# Fitting a helical minibinder to a YfiR family protein

A leucine near the target's C-terminus stands out at this site, with side chains from two binder helices gathered around it. The target is a YfiR family protein from Sphaerotilaceae, and the binder is a four-helix design of 75 residues.

Target sequence: MGLSAPRLTPRRPPRGWALLCAQLLAMAAASAQPLPPEELKAQIVFRSLLFVEWPGTALPQGQALQLCLADEGPLATALEGLAGRRVNGHALELRRVRGEQLGGCHVALVGAGFDAPRAAVADKPVLLVTEAPAMLSLGAMLSLQIEDGRVVFDIGLESARRAGLEISTKLLRLARYVRKA

Starting binder: MEEFKEELRRRAKKVLEEIREEFGEEAEEIFKKRVEEIIDNYPEEREEFLEAAEGMSPAGKYNLLLAFALEVLAQ

A model of the two together, with the target as the first chain:
């Protein structure tokens, strides 16, 4: 009964949608202002996951989304704070791993010197996220930087496509740079 | 309704102008089309953003606008 009725009275429910969206926005905004830059990056990474689609065989309904931390530092720590949050119905699980053990990951935070073949994830549906700018040309799919106080991100679109990941054009339009080749 | 939307457009243009002045036209262009889409479909969320952005630095406004766009566009 309650799940369908609110859609029939848009004047009151639009205020409810506004409050829901505002709560999500206010959490991100409040986090951005008082938080260290790495907490802000973590929030952007988390929100970006909503625009990525894995093959169904890699992320079946009911399975947790595995975010693997193959790099250390403040962003990895900030990402651990997101454990248990949900991405498109999947619970987010965080796991610190060595670079050679990225099998089973859906997302991997990787640093400079990362080698996808050595980690057994070349062309696997693992979203490679990095803070190292050089990694974009070496297979990273989401690269985050701080530029004059701004969080900016670049997308390795061809790398994502080769891995079988689909990235919404909505996310591409917010990127500073999209590497198409 | 139109008067409300025009006020939001004017306030949002000031935020976009601050971003352009500090970070250049390319930074502004990322959000320009998004701002109009959001005002047309989510005017109340835009108002809440503009209130939260008040007093922030241009970088803070950029970061807030990015977070806002990601949340709204994910729906």
């Amino acid at each position: 009964m309650g799940l369908s009725a609110p859609r029939l009275t848009p004047r009151r429910p639009p205020r409810g949608w506004a409050l829901l969206c505002a709560q999500l926005l206010a959490m991100a905004a409040a986090s951005a202002q008082p938080l260290p830059p790495e907490e802000l990056k973590a929030q952007i990474v988390f929100r970006s996951l909503l625009f990525v689609e894995w093959p169904g065989t890699a992320l079946p309904q009911g399975q947790a989304l595995q975010l693997c931390l193959a790099d250390e530092g403040p962003l990895a720590t900030a990402l651990e704070g997101l454990a248990g949050r949900r991405v498109n119905g999947h619970a987010l699980e965080l796991r610190r791993v060595r670079g050679e053990q990225l099998g089973g990951c859906h997302v991997a935070l990787v640093g400079a010197g990362f080698d996808a073949p050595r980690a057994a994830v070349a062309d696997k549906p693992v979203l490679l996220v990095t803070e190292a700018p050089a990694m974009l040309s070496l297979g990273a799919m989401l690269s985050l930087q701080i530029e004059d106080g701004r969080v900016v991100f670049d997308i390795g679109l061809e790398s994502a496509r080769r891995a079988g990941l689909e990235i919404s054009t909505k996310l591409l339009r917010l990127a500073r740079y999209v590497r198409k080749a | 309704m139109e008067e409300f939307k025009e006020e939001l457009r004017r306030r949002a243009k000031k935020v976009l102008e601050e971003i352009r002045e500090e970070f250049g036209e390319e930074a502004e262009e990322i959000f320009k089309k998004r701002v109009e889409e959001i005002i047309d479909n989510y005017p109340e969320e835009r108002e809440e953003f503009l209130e939260a952005a008040e007093g922030m630095s241009p970088a803070g406004k950029y970061n807030l606008l990015l977070a806002f766009a990601l949340e709204v566009l994910a729906q």

That leucine, target Leu174, forms a hydrophobic surface with target Ile44, Phe51 and Phe153. Binder helix 4 lies across it and reaches a target strand running from Arg150 to Phe153.

All structures and binding outcomes here are computed predictions, not laboratory measurements. Each trial alters the baseline, meaning the best design so far. Residues belong to the binder unless marked as the target's.

## Lys33 to Glu, Leu64 to Tyr, Glu71 to Asp

What do a charge reversal, a new ring and a shorter acid do together?

They are predicted to strengthen binding, and all three enter the baseline. On helix 4, Asp71 keeps the salt bridge to target Arg47 and now also rests against that side chain. Tyr64 gives up a faint contact with target Leu25, while position 33 has no steady partner before or after. A snugger fit at the arginine may explain the gain, but the binder also shifts and no change is isolated.

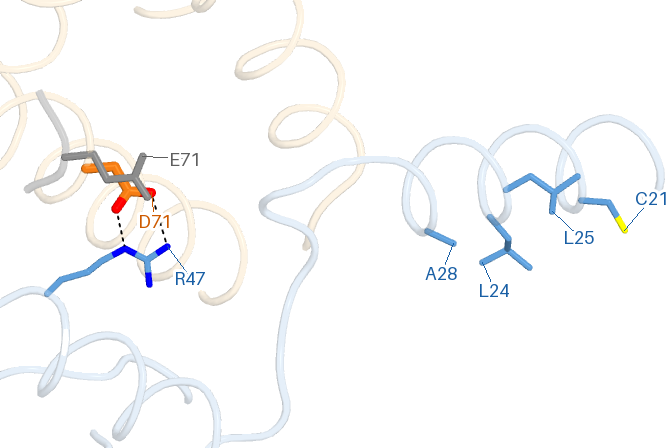
Glu71 to Asp near target Arg47, with the old side chain gray, the new one orange and target residues blue. These views use one predicted model apiece and draw its polar contacts as dashes; a bond that most other predictions lack is treated as absent in the text.

## Leu66 to Phe, Ala69 to Arg, Asp71 to Asn

How does helix 4 take two larger side chains and a neutralized acid?

The set is predicted to weaken binding greatly. Leu66 had nestled among target Ile44, Phe153 and Leu174, with Ala69 also against that leucine. The variant cannot be placed reliably, so explanations are inferences: bulk may crowd this surface, and Asn71 cannot form a salt bridge with target Arg47.

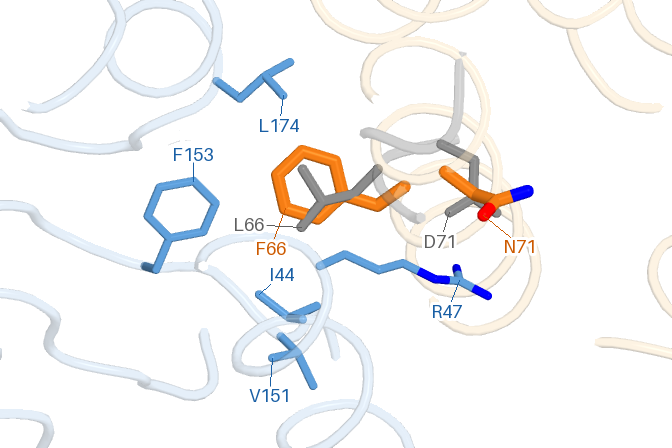
Leu66 to Phe and Asp71 to Asn, with target Ile44, Arg47, Phe153 and Leu174.

## Ala59 to Thr, Tyr62 to Asp, Ala74 to Leu

What happens when both ends of helix 4 change?

The result is predicted to be very harmful, and no dependable complex emerges. In the baseline, Ala59 meets target Gly149, Tyr62 lies on target Arg150 and Val152, and Ala74 touches target Leu50 and Phe51. Aspartate probably cannot replace the ring's broad surface, and the alanine sites may have little spare room.

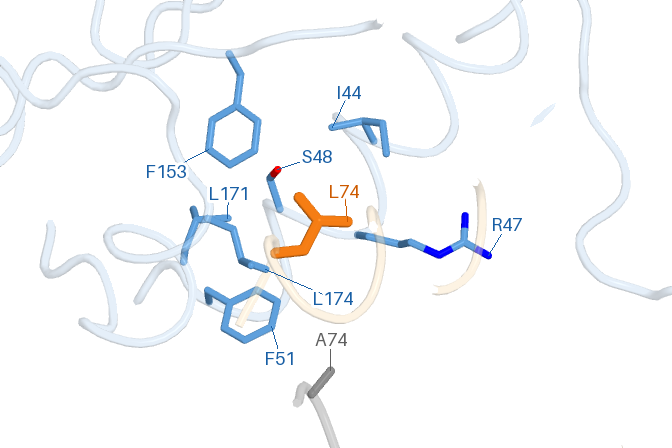
Ala74 to Leu, overlaid on the earlier pose, with target Arg47, Ser48 and Phe51.

## Phe23 to Ile, Leu66 to Phe, Ala69 to Leu

Does it matter which hydrophobic residues fill these positions?

These swaps are predicted to weaken binding sharply. They remove the helix 1 ring that lay on target Asp148 and Arg150, and enlarge two neighbors of target Leu174. The new contacts are uncertain, but since every residue stays nonpolar, shape is the likely issue.

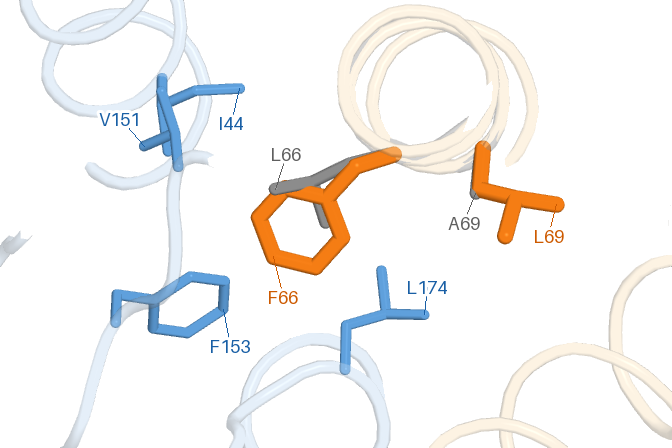
Leu66 to Phe and Ala69 to Leu, overlaid on the earlier pose, with target Ile44, Phe153 and Leu174.

## Ala69 to Val, Leu70 to Tyr, Leu73 to Ile

What comes of reshaping the last turns of helix 4?

The reshaping is predicted to be strongly harmful. Tyr70 keeps the leucine's partners, adds target Phe153 and Leu171, and hydrogen-bonds to target Ser48. However, the binder moves: Val69 only grazes target Leu174, Ile73 loses target Lys170, Leu66 leaves target Phe153, and Ala74 leaves target Leu50. One residue's gains seem to come at its neighbors' expense.

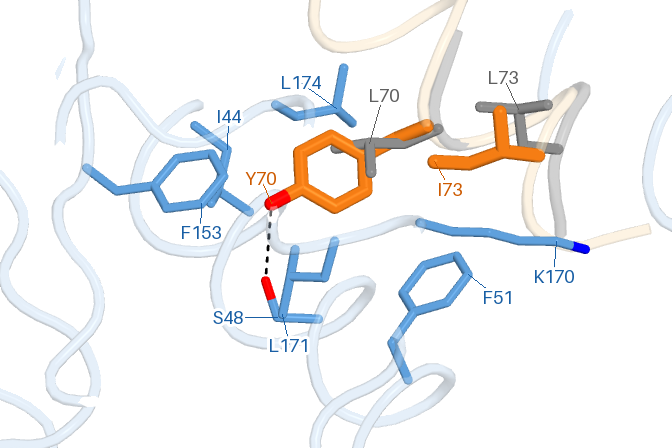
Leu70 to Tyr and Leu73 to Ile near target Ser48, Phe51 and Leu174, with the old binder overlaid on the new pose.

## Met56 to Ser, Leu66 to Trp, Ala69 to Val

How does the design fare with a smaller loop residue and a bulkier helix 4?

Predicted binding is much weaker, with no clear placement. Met56 had no steady target contact, so suspicion falls on positions 66 and 69, where tryptophan and branched valine may crowd target Leu174.

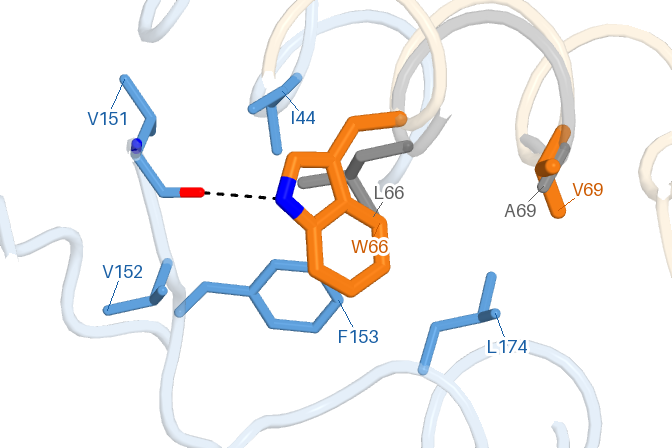
Leu66 to Trp and Ala69 to Val, with target Ile44, Phe153 and Leu174.

## Phe23 to Leu, Ala59 to Gly, Asp71 to Pro

What follows from trimming two side chains and introducing proline?

The combination is predicted to be very harmful and leaves the binding mode unresolved. Proline removes the charge paired with target Arg47 and, like glycine, tends to destabilize helices. The smaller residues at 23 and 59 also offer less surface to target Asp148, Gly149 and Arg150.

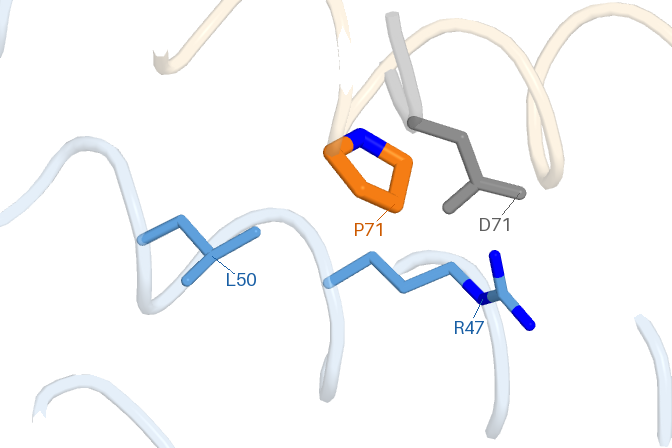
Asp71 to Pro, with target Arg47 and Leu50.

## Asn63 to Gln, Tyr64 to Leu, Ala67 to Leu

What do a longer amide and two leucines do midway along helix 4?

They are predicted to be harmless but no real help, so the baseline stays. Asn63 hydrogen-bonded to the backbone of target Gly149 and Val151, and Gln63 keeps only the latter bond. Leu64 reaches target Leu24, and Leu67 meets target Leu20, Gln43 and Arg47. The shifted binder also loses Ala59's contact with target Gly149 and Leu73's backbone hydrogen bond to target Lys170. New packing may roughly offset these losses.

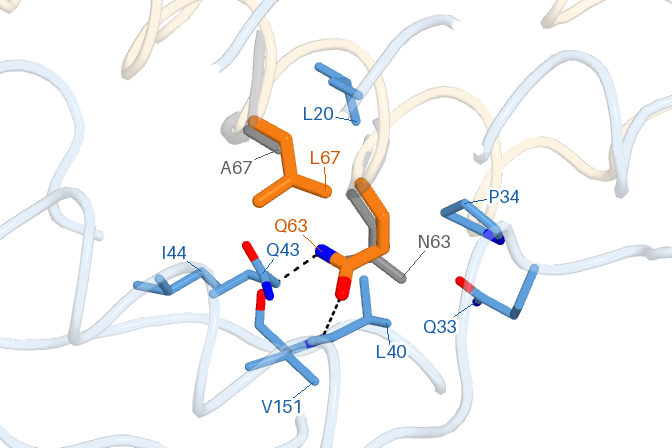
Asn63 to Gln and Ala67 to Leu near target Leu20, Leu40, Gln43 and Val151, with the old binder overlaid on the new pose.

## Ala27 to Asp, Ala59 to Gln, Leu66 to Phe

What if two alanines turn polar while position 66 turns aromatic?

This is predicted to weaken binding severely. Ala27, on helix 2, brushed target Arg150, so an acid might pair there, but no trustworthy complex shows it. Gln59 may be too long beside target Gly149, and Phe66 may again fit the hydrophobic surface poorly.

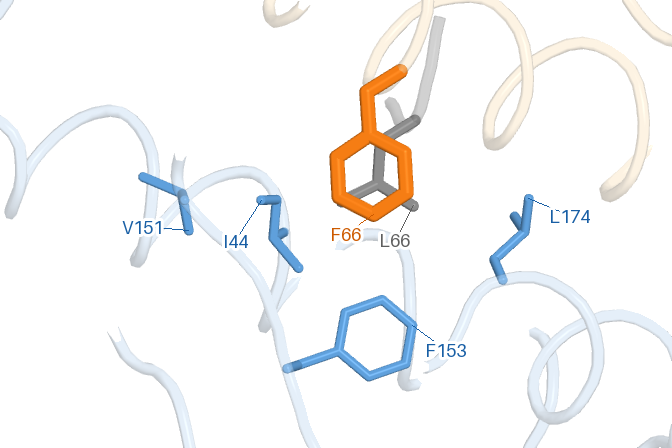
Leu66 to Phe, with target Ile44, Val151, Phe153 and Leu174.

## Phe23 to Trp, Ala67 to Glu, Ala69 to Leu

How do three larger side chains, one acidic, affect the design?

They are predicted to be highly harmful. Glu67 gains a salt bridge to target Arg47 and Leu69 still touches target Leu174, but the binder shifts and Trp23 loses target Asp148 and Arg150. The lost ring contact or the added bulk may outweigh the new charge pair.

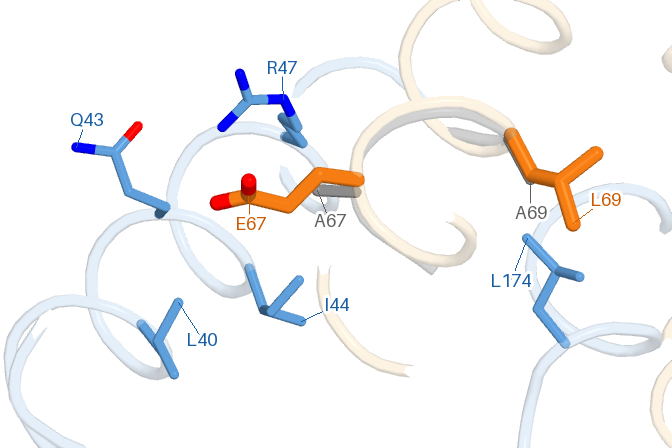
Ala67 to Glu and Ala69 to Leu, with target Arg47 and Leu174.

## Ala59 to Asn, Asn63 to Tyr, Ala67 to Glu

What is the effect of enlarging residues on successive turns of helix 4?

Predicted binding falls steeply, and the binder's position becomes uncertain. Tyr63 lacks the amide suited to the backbone of target Gly149 and Val151. That is a plausible cause, though Asn59 and Glu67 may contribute.

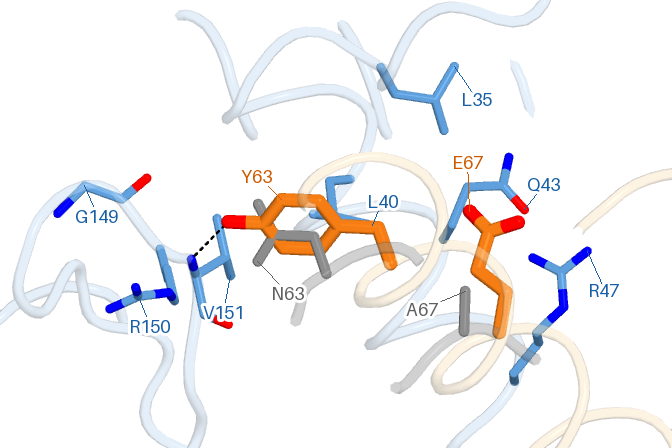
Asn63 to Tyr and Ala67 to Glu, with target Arg47, Gly149 and Val151.

## Glu54 to Lys, Phe68 to Leu, Asp71 to Glu

What happens when glutamate returns to position 71 in new company?

The trial is predicted to be harmless, with binding about level, and is not carried forward. Positions 54 and 68 have no steady target contact in either form. As the binder shifts, Glu71 loses target Arg47 and only skims target Trp17, and Leu73's hydrogen bond to target Lys170 disappears. The contacts do not explain the level outcome, which suggests that neither bond is essential.

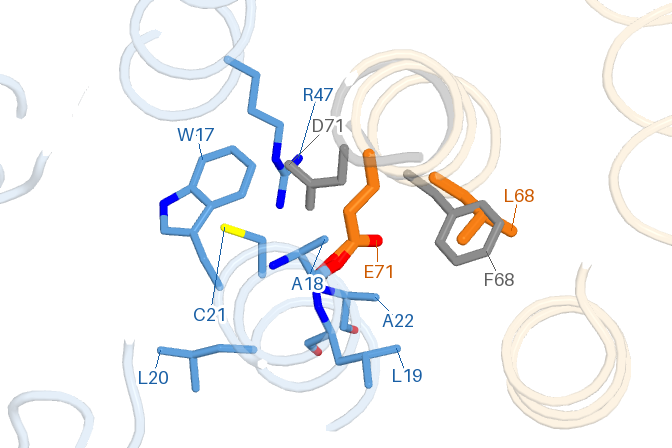
Asp71 to Glu and Phe68 to Leu, with target Trp17, Leu20 and Arg47.

## Arg34 to Ser, Glu44 to Phe, Tyr62 to Phe

What does removing two charges and a ring's hydroxyl do?

It is predicted to strengthen binding greatly, and all three changes join the baseline. Arg34, on helix 2, touched target Leu174 but held its positive charge near target Arg173. Ser34 only brushes both. The binder shifts, Glu37 forms salt bridges with target Lys170 and Arg173, and Ile30 meets target Arg176. Meanwhile, Leu73 lets go of target Lys170, and Asn63 of target Arg150.

Phe62 keeps the tyrosine's partners, and loop position 44 stays without steady contact. Relief of charge repulsion is therefore an attractive explanation, although Ser34 is never tested alone.

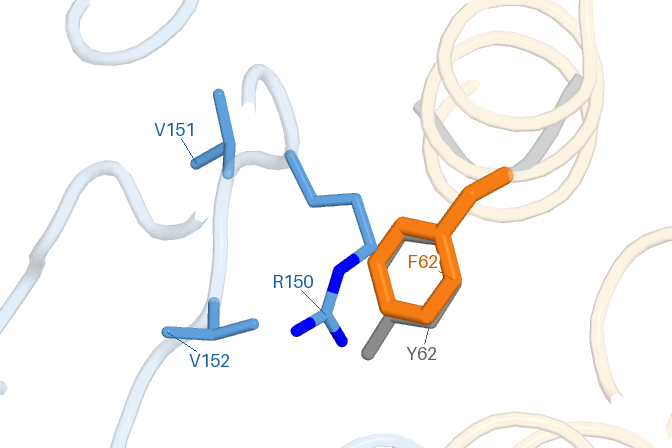
Tyr62 to Phe, with target Arg150, Val151 and Val152.

## Glu51 to Ile, Met56 to Lys, Leu73 to Phe

How does this baseline respond to two altered charges and a ring at position 73?

The changes are predicted to be very harmful, giving no reliable complex. Of the replaced residues, only Leu73 steadily touched the target, at Phe51. A rigid ring may fit badly there, though the other changes could affect the binder's fold.

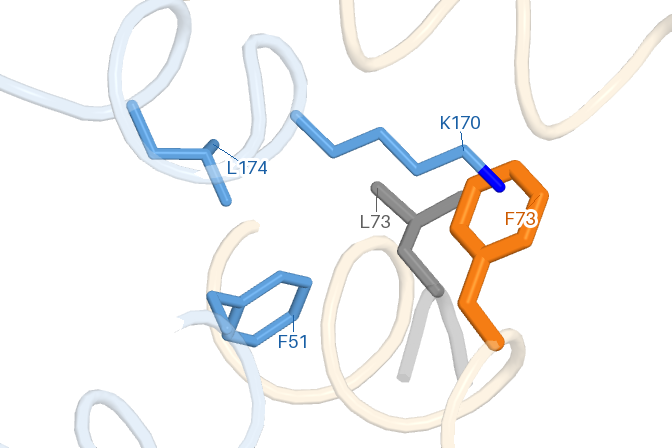
Leu73 to Phe, overlaid on the earlier pose, with target Phe51, Lys170 and Leu174.

## Phe23 to Ala, Glu48 to Trp, Glu51 to Asp

What if helix 1 gives up a ring while helix 3 takes a ring and a shorter acid?

The exchange is predicted to weaken binding substantially. In the shifted complex, Ala23 retains target Arg150 but loses target Asp148. Position 48 trades target Leu19 for target Gln23, and Asp51 gains a salt bridge to target Arg7. These outlying contacts may be poor compensation for the phenylalanine.

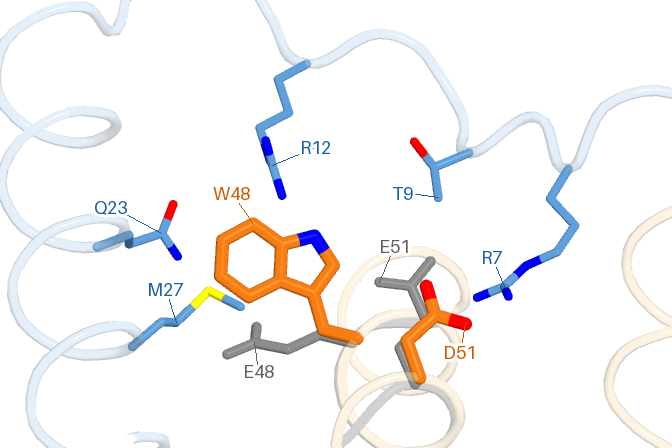
Glu48 to Trp and Glu51 to Asp near target Arg7 and Gln23, with the old binder overlaid on the new pose.

## Glu51 to His, Tyr64 to Gln, Leu66 to Phe

How does phenylalanine at 66 fare alongside two polar replacements?

The set is predicted to be strongly harmful, with no well-defined placement. Neither Glu51 nor Tyr64 had a steady target partner, which points to Phe66 disturbing the fit against target Ile44, Phe153 and Leu174, without proving it.

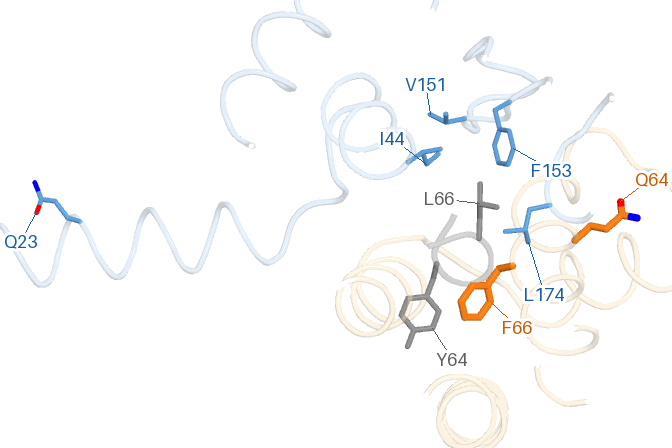
Leu66 to Phe and Tyr64 to Gln, with target Gln23, Ile44, Phe153 and Leu174.

## The resulting design

The best design combines Lys33 to Glu, Arg34 to Ser, Glu44 to Phe, Tyr62 to Phe, Leu64 to Tyr and Glu71 to Asp. It is predicted to bind far more strongly than the start, through a confidently modelled interface.

Final binder: MEEFKEELRRRAKKVLEEIREEFGEEAEEIFKESVEEIIDNYPFEREEFLEAAEGMSPAGKFNYLLAFALDVLAQ

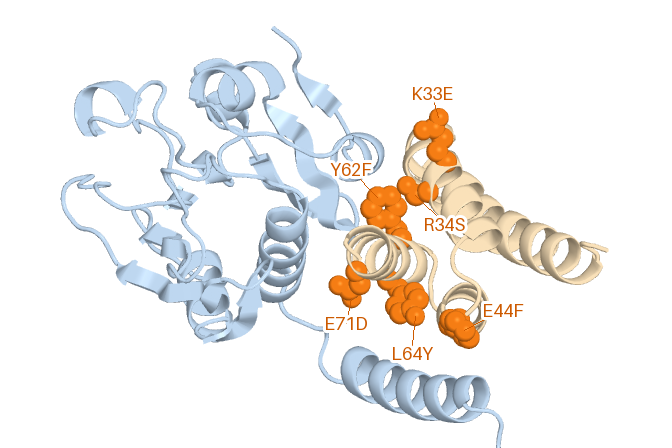
The whole final complex, with the target pale blue, the binder pale orange and side chains that differ from the start as orange spheres.

## What this target wants

The predictions favor moderately sized aliphatic residues along helix 4: Leu66, Leu70 and Leu73, flanked by small Ala69 and Ala74, covering target Ile44, Phe51, Phe153 and Leu174. At the target's strand and adjoining loop, they favor Phe23, small Ala59, an aromatic ring at 62 and an amide at 63 that hydrogen-bonds to the backbone.

Around the basic rim, they favor acids. In the final model, Glu33 pairs with target Arg173, Glu37 with target Lys170 and Arg173, and Asp71 with target Arg47, though that last pair appears dispensable.

The predictions argue against a positive charge at 34, aromatic residues at 66, 70 or 73, anything larger than alanine at 69, replacing Phe23 or Ala59, and proline in helix 4. Each warning is inferred from grouped changes. Extra contacts alone are a poor guide, since several variants gain them while predicted binding falls.